Q: What chemical problem does this site on the SHS2 domain-containing protein from Desulfobacterales pose for a minibinder?

A: It mixes charged and polar groups with a loop bearing proline and phenylalanine. A binder must cover the nonpolar rings while satisfying the hydrogen-bonding groups beside them.

Q: The target sequence is: MPYEVIDHTADTGIRVWAPTLPDLFAEACRALFEQITDLKQITETHAQTICVDGIDRTDLLINWLRACLLEWTANQALIQSAKIVEIRDTWLEARVFVRAFDPQKHPVFADIKAVTYHCANLSPTSDGWQGEVIFDL

The starting binder is: MRELSAAELRLMYRMAEDDERGFEQYWEIQRAAGNDAEAIYRWLRENAPGLFRRFMAAIEELNQ

The two are predicted to dock like this:
Amino acid sequence: MPYEVIDHTADTGIRVWAPTLPDLFAEACRALFEQITDLKQITETHAQTICVDGIDRTDLLINWLRACLLEWTANQALIQSAKIVEIRDTWLEARVFVRAFDPQKHPVFADIKAVTYHCANLSPTSDGWQGEVIFDL
Amino acid sequence: MRELSAAELRLMYRMAEDDERGFEQYWEIQRAAGNDAEAIYRWLRENAPGLFRRFMAAIEELNQ
């Protein structure tokens, strides 16, 4: 299981594992949108490019998830999946597969409002990478 | 008004998915009651009493 939900207070969040940093960033985006809706109902997507900067890898992860969440909060769009095209310590380029929200097709379980720095963590492990991120509802 | 939590909404969604009527029932509930817990319970009692009993039992277990 590549992620788990951290949910024991009014906040919610994710803990993500992946063998590579690109995979971790892609999985984090998937996990974020899985909190919002049923990903199985997101079909007929189109590709978009997202480029993100950060001051270090943890900041980059937060800024990445904030850019992904902005599709939901600002554009009423849902990301089905992401592919990291290139990633460095302080910037990345990704392709996201996205579509407009349809209130007759896409349930909303959690209307996540923000990605926070609270307890944010991105660390190498023996088998790859682990990240932890907390969301505001 | 008390709204269902994210976990409670997921539970209702999954139970509706497993029901013979599928997701159509979930969307009927959403149209009639939104996320208002009391409105949802009322709709279920009146229109799907079997599902109501199962949902309330599952809610009780979820909230332990």
């Amino acid at each position: 299981m590549p992620y788990e939900v951290i949910d024991h207070t009014a906040d919610t969040g994710i803990r993500v594992w992946a063998p590579t940093l690109p995979d971790l960033f892609a999985e984090a985006c998937r996990a974020l949108f899985e909190q919002i809706t049923d990903l199985k109902q997101i079909t007929e997507t189109h590709a978009q490019t997202i480029c993100v900067d950060g001051i270090d890898r943890t900041d980059l992860l937060i800024n990445w998830l904030r850019a992904c969440l902005l599709e939901w909060t600002a554009n009423q769009a849902l990301i089905q999946s992401a592919k990291i095209v290139e990633i460095r310590d302080t910037w990345l380029e990704a392709r996201v597969f996205v579509r407009a929200f349809d209130p007759q097709k896409h349930p909303v379980f959690a209307d996540i409002k923000a990605v926070t720095y609270h307890c944010a963590n991105l660390s190498p492990t023996s088998d790859g990478w682990q990240g932890e991120v907390i969301f505001d509802l | 008004m008390r709204e269902l939590s994210a976990a409670e909404l997921r539970l209702m969604y999954r139970m509706a998915e497993d029901d013979e009527r599928g997701f159509e029932q979930y969307w009927e509930i959403q149209r009639a009651a939104g996320n208002d817990a009391e409105a949802i319970y009322r709709w279920l009692r009146e229109n799907a009493p079997g599902l109501f009993r199962r949902f309330m039992a599952a809610i009780e277990e979820l909230n332990q």

What kind of evidence is there?

A: All the structures and outcomes here are computed predictions, and none has been checked by experiment.

Q: Binder Ala6, in helix 1, grazes target Phe109 and Ala110, while Trp27, in helix 2, lies against the target loop from Gln104 to Pro107. How does Ala6Val + Trp27Phe affect binding?

A: Predicted binding improves, and this variant becomes the baseline. Val6 sits more fully against Phe109 and Ala110, and Phe27 keeps the loop contacts, although binder Glu17 now lies near the similarly charged target Asp38. Added nonpolar contact or a better-fitting ring could explain the gain.

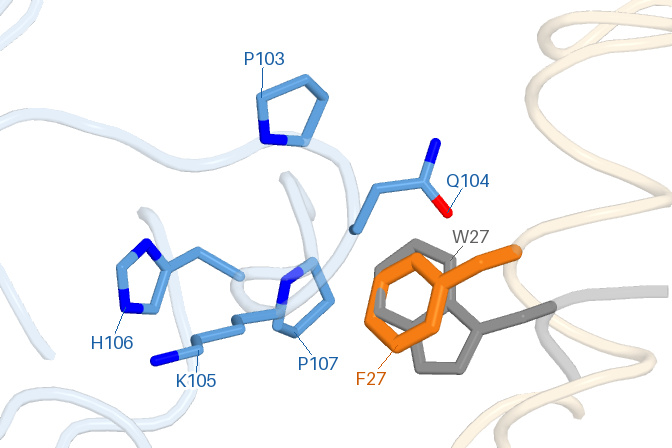
Trp27Phe beside target Pro103 to Pro107, with the old side chain gray, the new one orange and target residues blue. Throughout, dashed lines are the polar contacts of just the one model drawn; a bond that most other predictions lack is treated as absent in the text.

Q: Binder Val6 touches target Phe109 and Ala110. Binder Tyr13 hydrogen-bonds to target Asp38 and rests against it, Pro107 and Phe109. Could Val6Ala + Tyr13Trp tighten the hold?

A: Yes, the modelled hold is tighter, so the baseline now carries Trp13 and Phe27, with Ala6 restored. Trp13 keeps the tyrosine's contacts and adds target Gln41, while Ala6 touches only Phe109. The larger indole plausibly covers more surface while still donating a hydrogen bond, though its effect is not isolated.

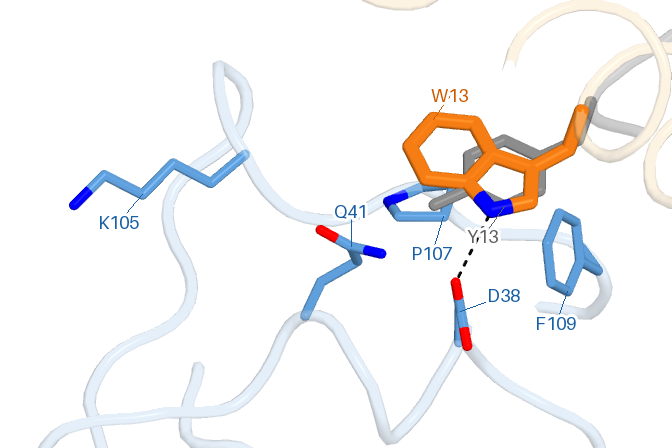
Tyr13Trp among target Asp38, Gln41, Pro107 and Phe109.

Q: Binder Trp13 spans target Asp38, Gln41, Pro107 and Phe109, while binder Phe23 only brushes Gln41. Is Trp13Gly + Phe23Leu bad news for binding?

A: Yes, very bad news in the predictions, and no reliable bound arrangement emerges. Glycine removes both the ring and its hydrogen bond, and probably weakens the helix too.

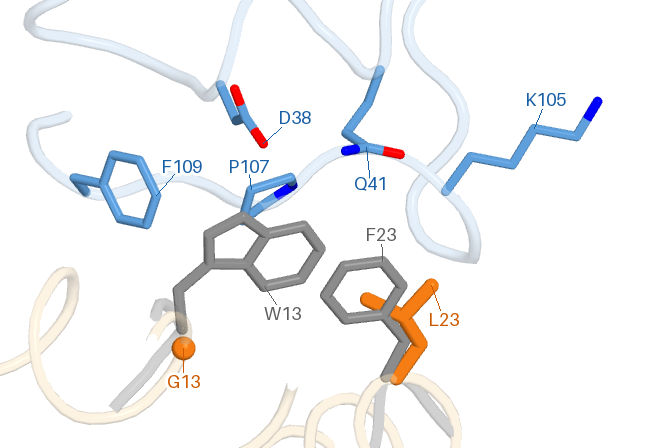
Trp13Gly + Phe23Leu on the baseline pose, near target Asp38, Gln41, Pro107 and Phe109.

Q: In this baseline, binder Phe27 lines target Pro103 to Pro107, and binder Arg31 hydrogen-bonds to Gln104. Is Phe27Gln + Arg31Glu an improvement or a regression?

A: A large predicted regression. Gln27 hydrogen-bonds to the Pro103 backbone, but the ring's packing is gone and Glu31 makes no lasting contact. One new hydrogen bond apparently cannot repay those losses.

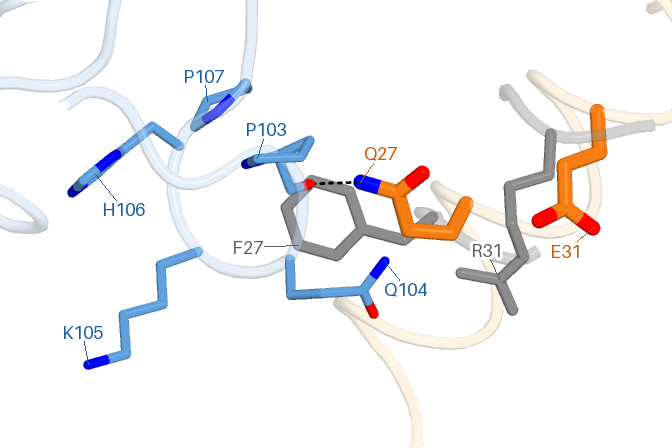
Phe27Gln + Arg31Glu beside target Pro103 to Pro107.

Q: Binder Arg10 hydrogen-bonds to the backbone of target Glu34 and Gln35 and leans on Phe109. With binder Phe27 on the loop, is Arg10Tyr + Phe27Gln neutral?

A: No, it is computed to be highly detrimental, leaving the binder's placement uncertain. Tyrosine probably cannot reproduce arginine's bonds to two backbone carbonyls, and glutamine gives up the ring at 27.

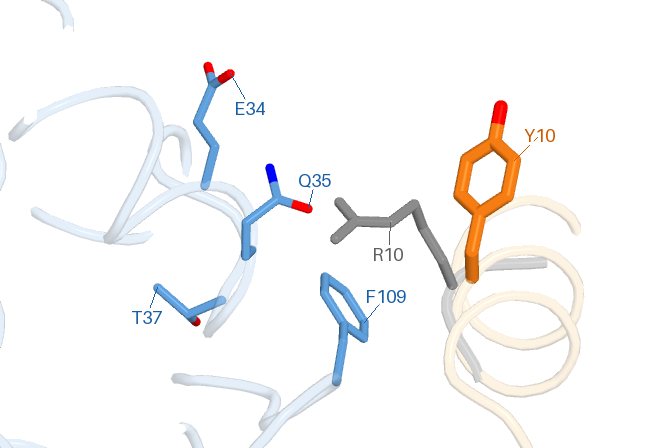
Arg10Tyr on the baseline pose, near target Glu34, Gln35 and Phe109.

Q: Binder Leu9 touches target Phe109, and binder Phe23 skims target Gln41. What does Leu9Pro + Phe23Trp do to binding?

A: Predicted binding is severely impaired, with no dependable model of the complex. Proline lacks the backbone NH that a helix uses and may distort helix 1, while tryptophan may crowd its neighbours.

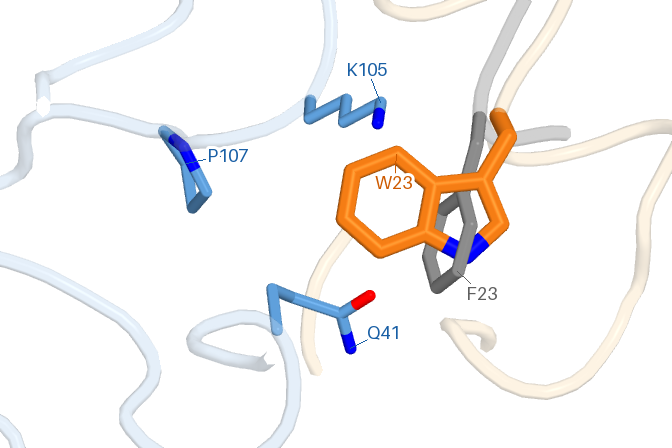
Phe23Trp on the baseline pose, near target Gln41, Lys105 and Pro107.

Q: Could Arg10Met + Phe27Val, replacing the binder's link to the target backbone and its ring on the loop, give a tighter hold?

A: No, the expected hold is far looser, and the binder's position is unresolved. Methionine is long but its side chain donates no hydrogen bonds, and valine is probably too short to cover the loop.

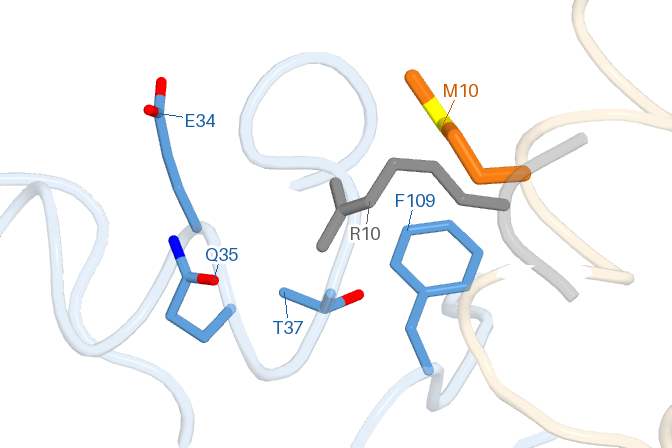
Arg10Met on the baseline pose, near target Glu34, Gln35 and Phe109.

Q: Binder Leu9 meets target Phe109, and binder Phe27 meets the loop. Is Leu9Val + Phe27Leu bad news?

A: Yes, predicted binding is far worse, with no trustworthy pose. Both positions stay hydrophobic, which suggests that reach and shape matter at one or both.

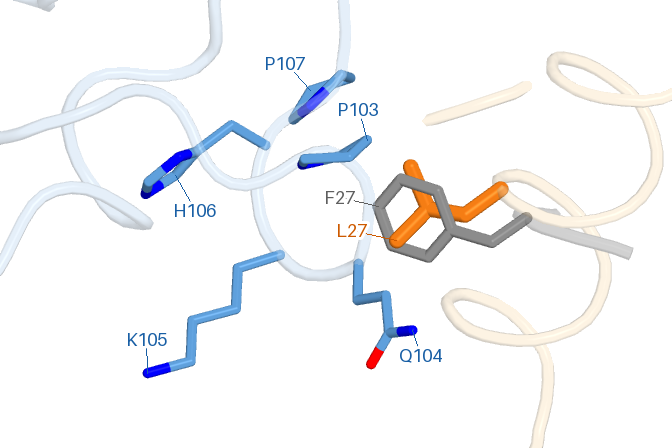
Phe27Leu beside target Pro103 to Pro107.

Q: Binder Trp13 bonds to target Asp38 and shares target Pro107 with binder Phe27. Is Trp13Gln + Phe27His a step forward or back?

A: A long step back in the modelling, which settles on no clear complex. Both new side chains can hydrogen-bond, but they are smaller and more polar, so lost nonpolar coverage is a likely cause.

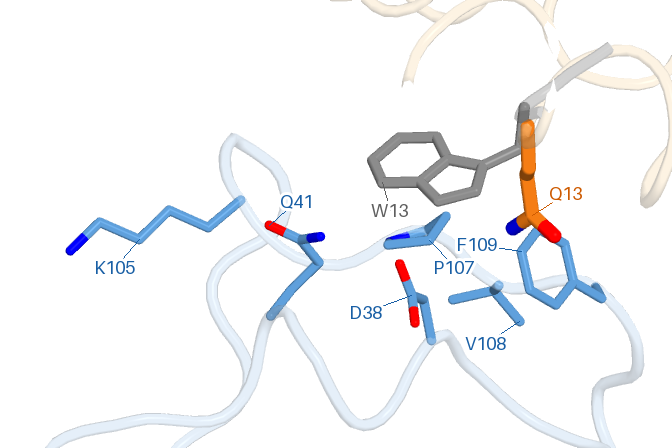
Trp13Gln on the baseline pose, near target Asp38, Gln41, Pro107 and Phe109.

Q: Is Leu9Val + Phe27Tyr, at the binder's contacts with target Phe109 and Pro103 to Pro107, a neutral change?

A: No, it is predicted to be very harmful, and the docking is uncertain. Leu9Val appears in two poor variants, so the shorter, less helix-friendly valine may be responsible. The tyrosine hydroxyl cannot be judged separately.

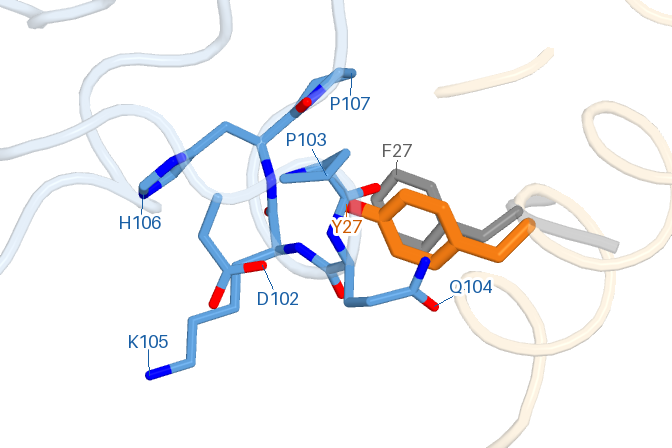
Phe27Tyr on the baseline pose, near target Asp102 to Pro107.

Q: Binder Glu17 forms a salt bridge with target Lys40, though it sits near Asp38, and binder Arg10 holds the target backbone. How does Arg10Tyr + Glu17Gln fare?

A: Computed binding is greatly impaired, with no credible placement. Removing the charge at 17 should ease repulsion from Asp38, but losing the salt bridge and the arginine's bonds probably outweighs that.

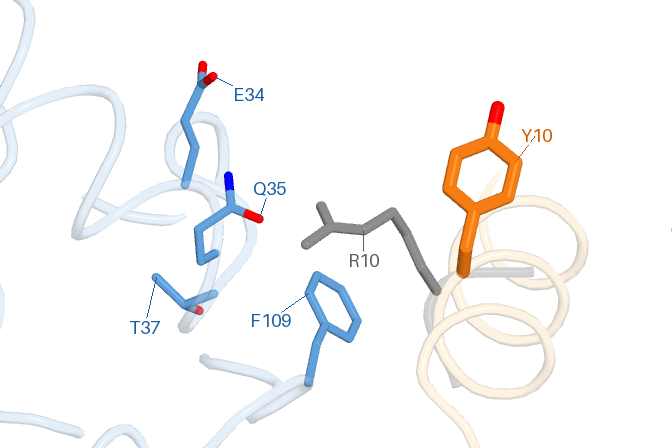
Arg10Tyr on the baseline pose, beside target Glu34, Gln35, Thr37 and Phe109.

Q: Binder Arg10 bonds to target Glu34 and Gln35, and binder Arg31 to target Gln104. Could Arg10Gln + Arg31Lys strengthen the hold?

A: No, the predicted hold is looser. Gln10 still rests on target Phe109 but loses the backbone bonds, and Lys31 finds no steady partner. The retained packing may explain why this loss is milder than in the other Arg10 variants so far.

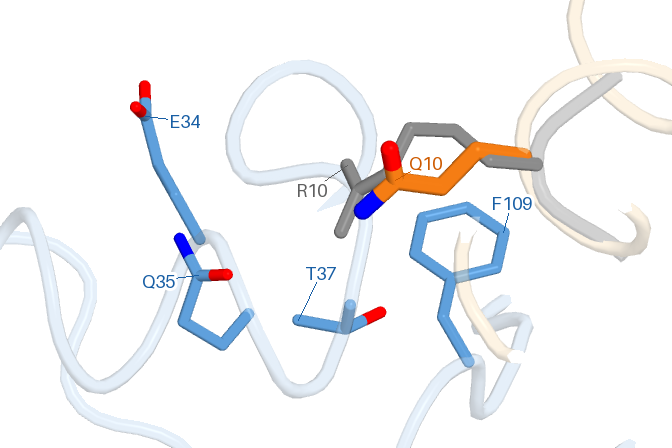
Arg10Gln beside target Glu34, Gln35 and Phe109.

Q: Binder Glu17 pairs with target Lys40, and binder Phe23 just reaches target Gln41. Is Glu17Gly + Phe23Met bad news?

A: Yes, expected binding is much weaker, and no firm pose emerges. Glycine removes the salt bridge and may loosen helix 1. The slight contact at 23 says little about methionine's part.

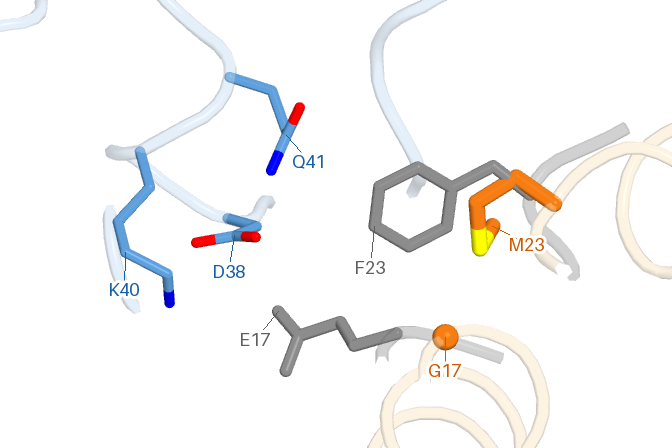
Glu17Gly + Phe23Met on the baseline pose, near target Asp38, Lys40 and Gln41.

Q: Is Arg10Glu + Arg31Glu, replacing the binder's hydrogen-bond donors to target Glu34, Gln35 and Gln104, an improvement or a regression?

A: A steep computed regression, without a well-defined complex. Glutamate cannot donate to backbone carbonyls, and at position 10 it may also be repelled by Glu34.

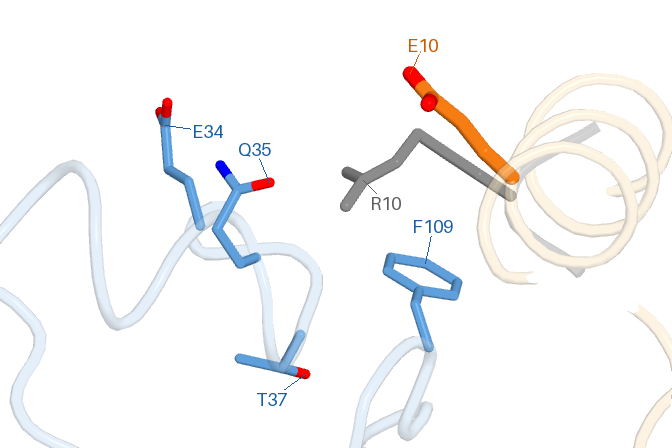
Arg10Glu on the baseline pose, near target Glu34, Gln35 and Phe109.

Q: Binder Ala6 touches target Phe109, and binder Tyr26 rests on target Pro107. Is Ala6Ile + Tyr26Glu neutral?

A: No, it is strongly detrimental in the predictions, and the binding mode is unclear. Position 6 accommodates valine in an earlier baseline, so suspicion falls on trading a ring for a charge at 26, although isoleucine could be too bulky.

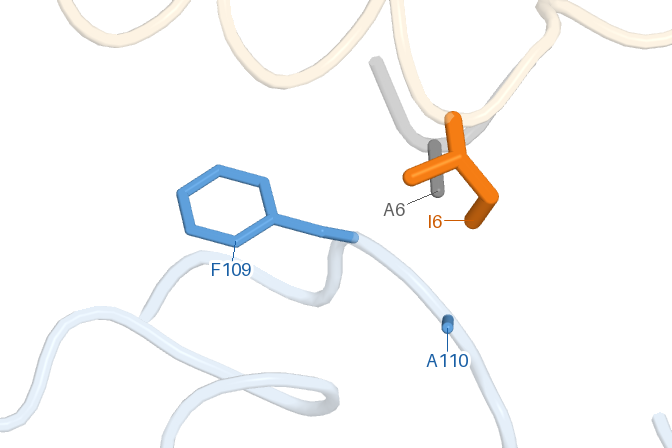
Ala6Ile on the baseline pose, near target Phe109 and Ala110.

Q: Binder Leu9 and Arg10 both contact target Phe109, and Arg10 also bonds to the target backbone. What is the outcome of Leu9His + Arg10Ile?

A: Modelled binding is badly impaired, and the binder cannot be placed reliably. The likely problem is that histidine brings polarity to a nonpolar contact while isoleucine removes the hydrogen-bond donors.

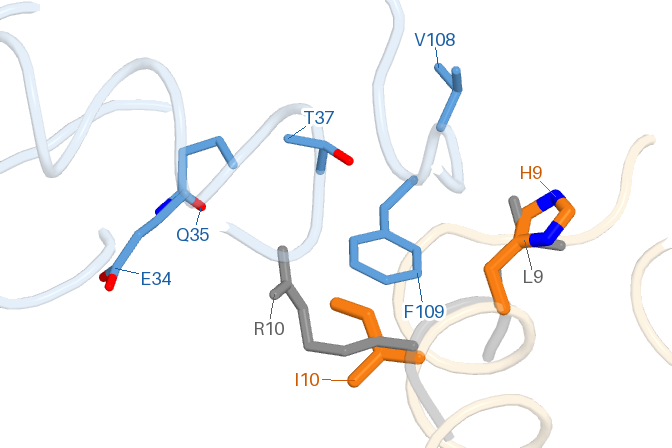
Leu9His + Arg10Ile on the baseline pose, near target Glu34, Gln35 and Phe109.

Q: Binder Trp13 touches target Asp38, Gln41, Pro107 and Phe109, while binder Glu28 has no persistent target contact. Could Trp13Tyr + Glu28Ala tighten the hold?

A: No, the computed hold is looser. Tyr13 keeps the Asp38 bond but misses Gln41, and binder Ala6 loses its contact with Phe109. This again suggests that tryptophan's extra breadth helps, though Glu28Ala may contribute.

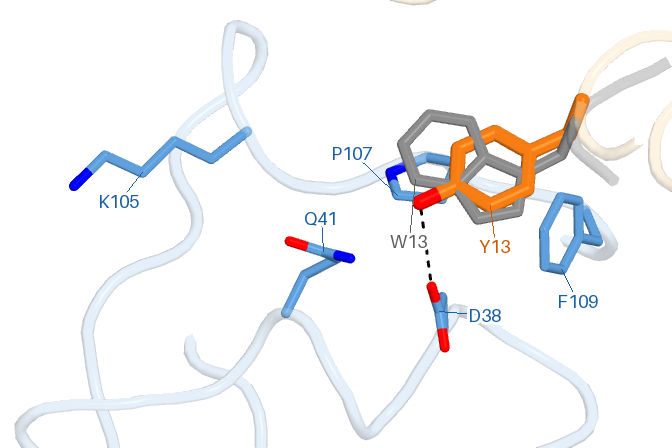
Trp13Tyr among target Asp38, Gln41, Pro107 and Phe109.

Q: Which design is best overall?

A: The starting binder with Tyr13Trp + Trp27Phe. It is predicted to bind far better than the start, and its interface is modelled with confidence.

Its sequence is: MRELSAAELRLMWRMAEDDERGFEQYFEIQRAAGNDAEAIYRWLRENAPGLFRRFMAAIEELNQ

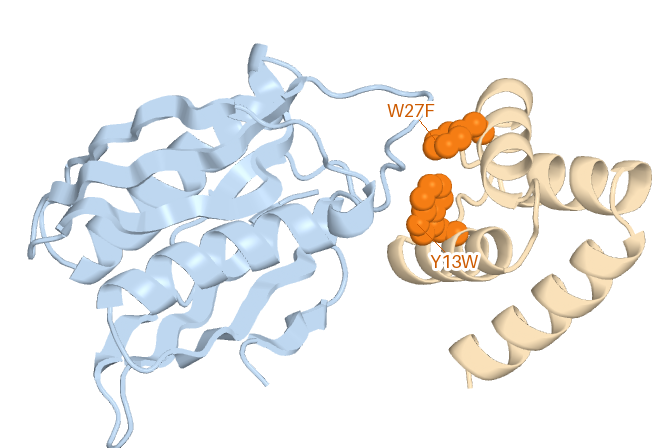
The final complex, with the target pale blue, the binder pale orange and binder Trp13 and Phe27 as orange spheres.

Q: What does this target want from a binder?

A: On binder helix 1, the predictions favor arginine at 10 to bond with the backbone of target Glu34 and Gln35, and tryptophan at 13 to bond with target Asp38 while reaching Gln41, Pro107 and Phe109. A small nonpolar residue at 6 and leucine at 9 complete the cover over Phe109, and glutamate at 17 pairs with target Lys40. On helix 2, they favor tyrosine at 26 and phenylalanine at 27 against the target loop around Pro107, with arginine at 31 reaching Gln104.

They disfavor glycine or proline within helix 1, replacing the two arginines, and making the contact rings smaller or more polar. Because every variant changes two positions, each single-position preference remains an inference.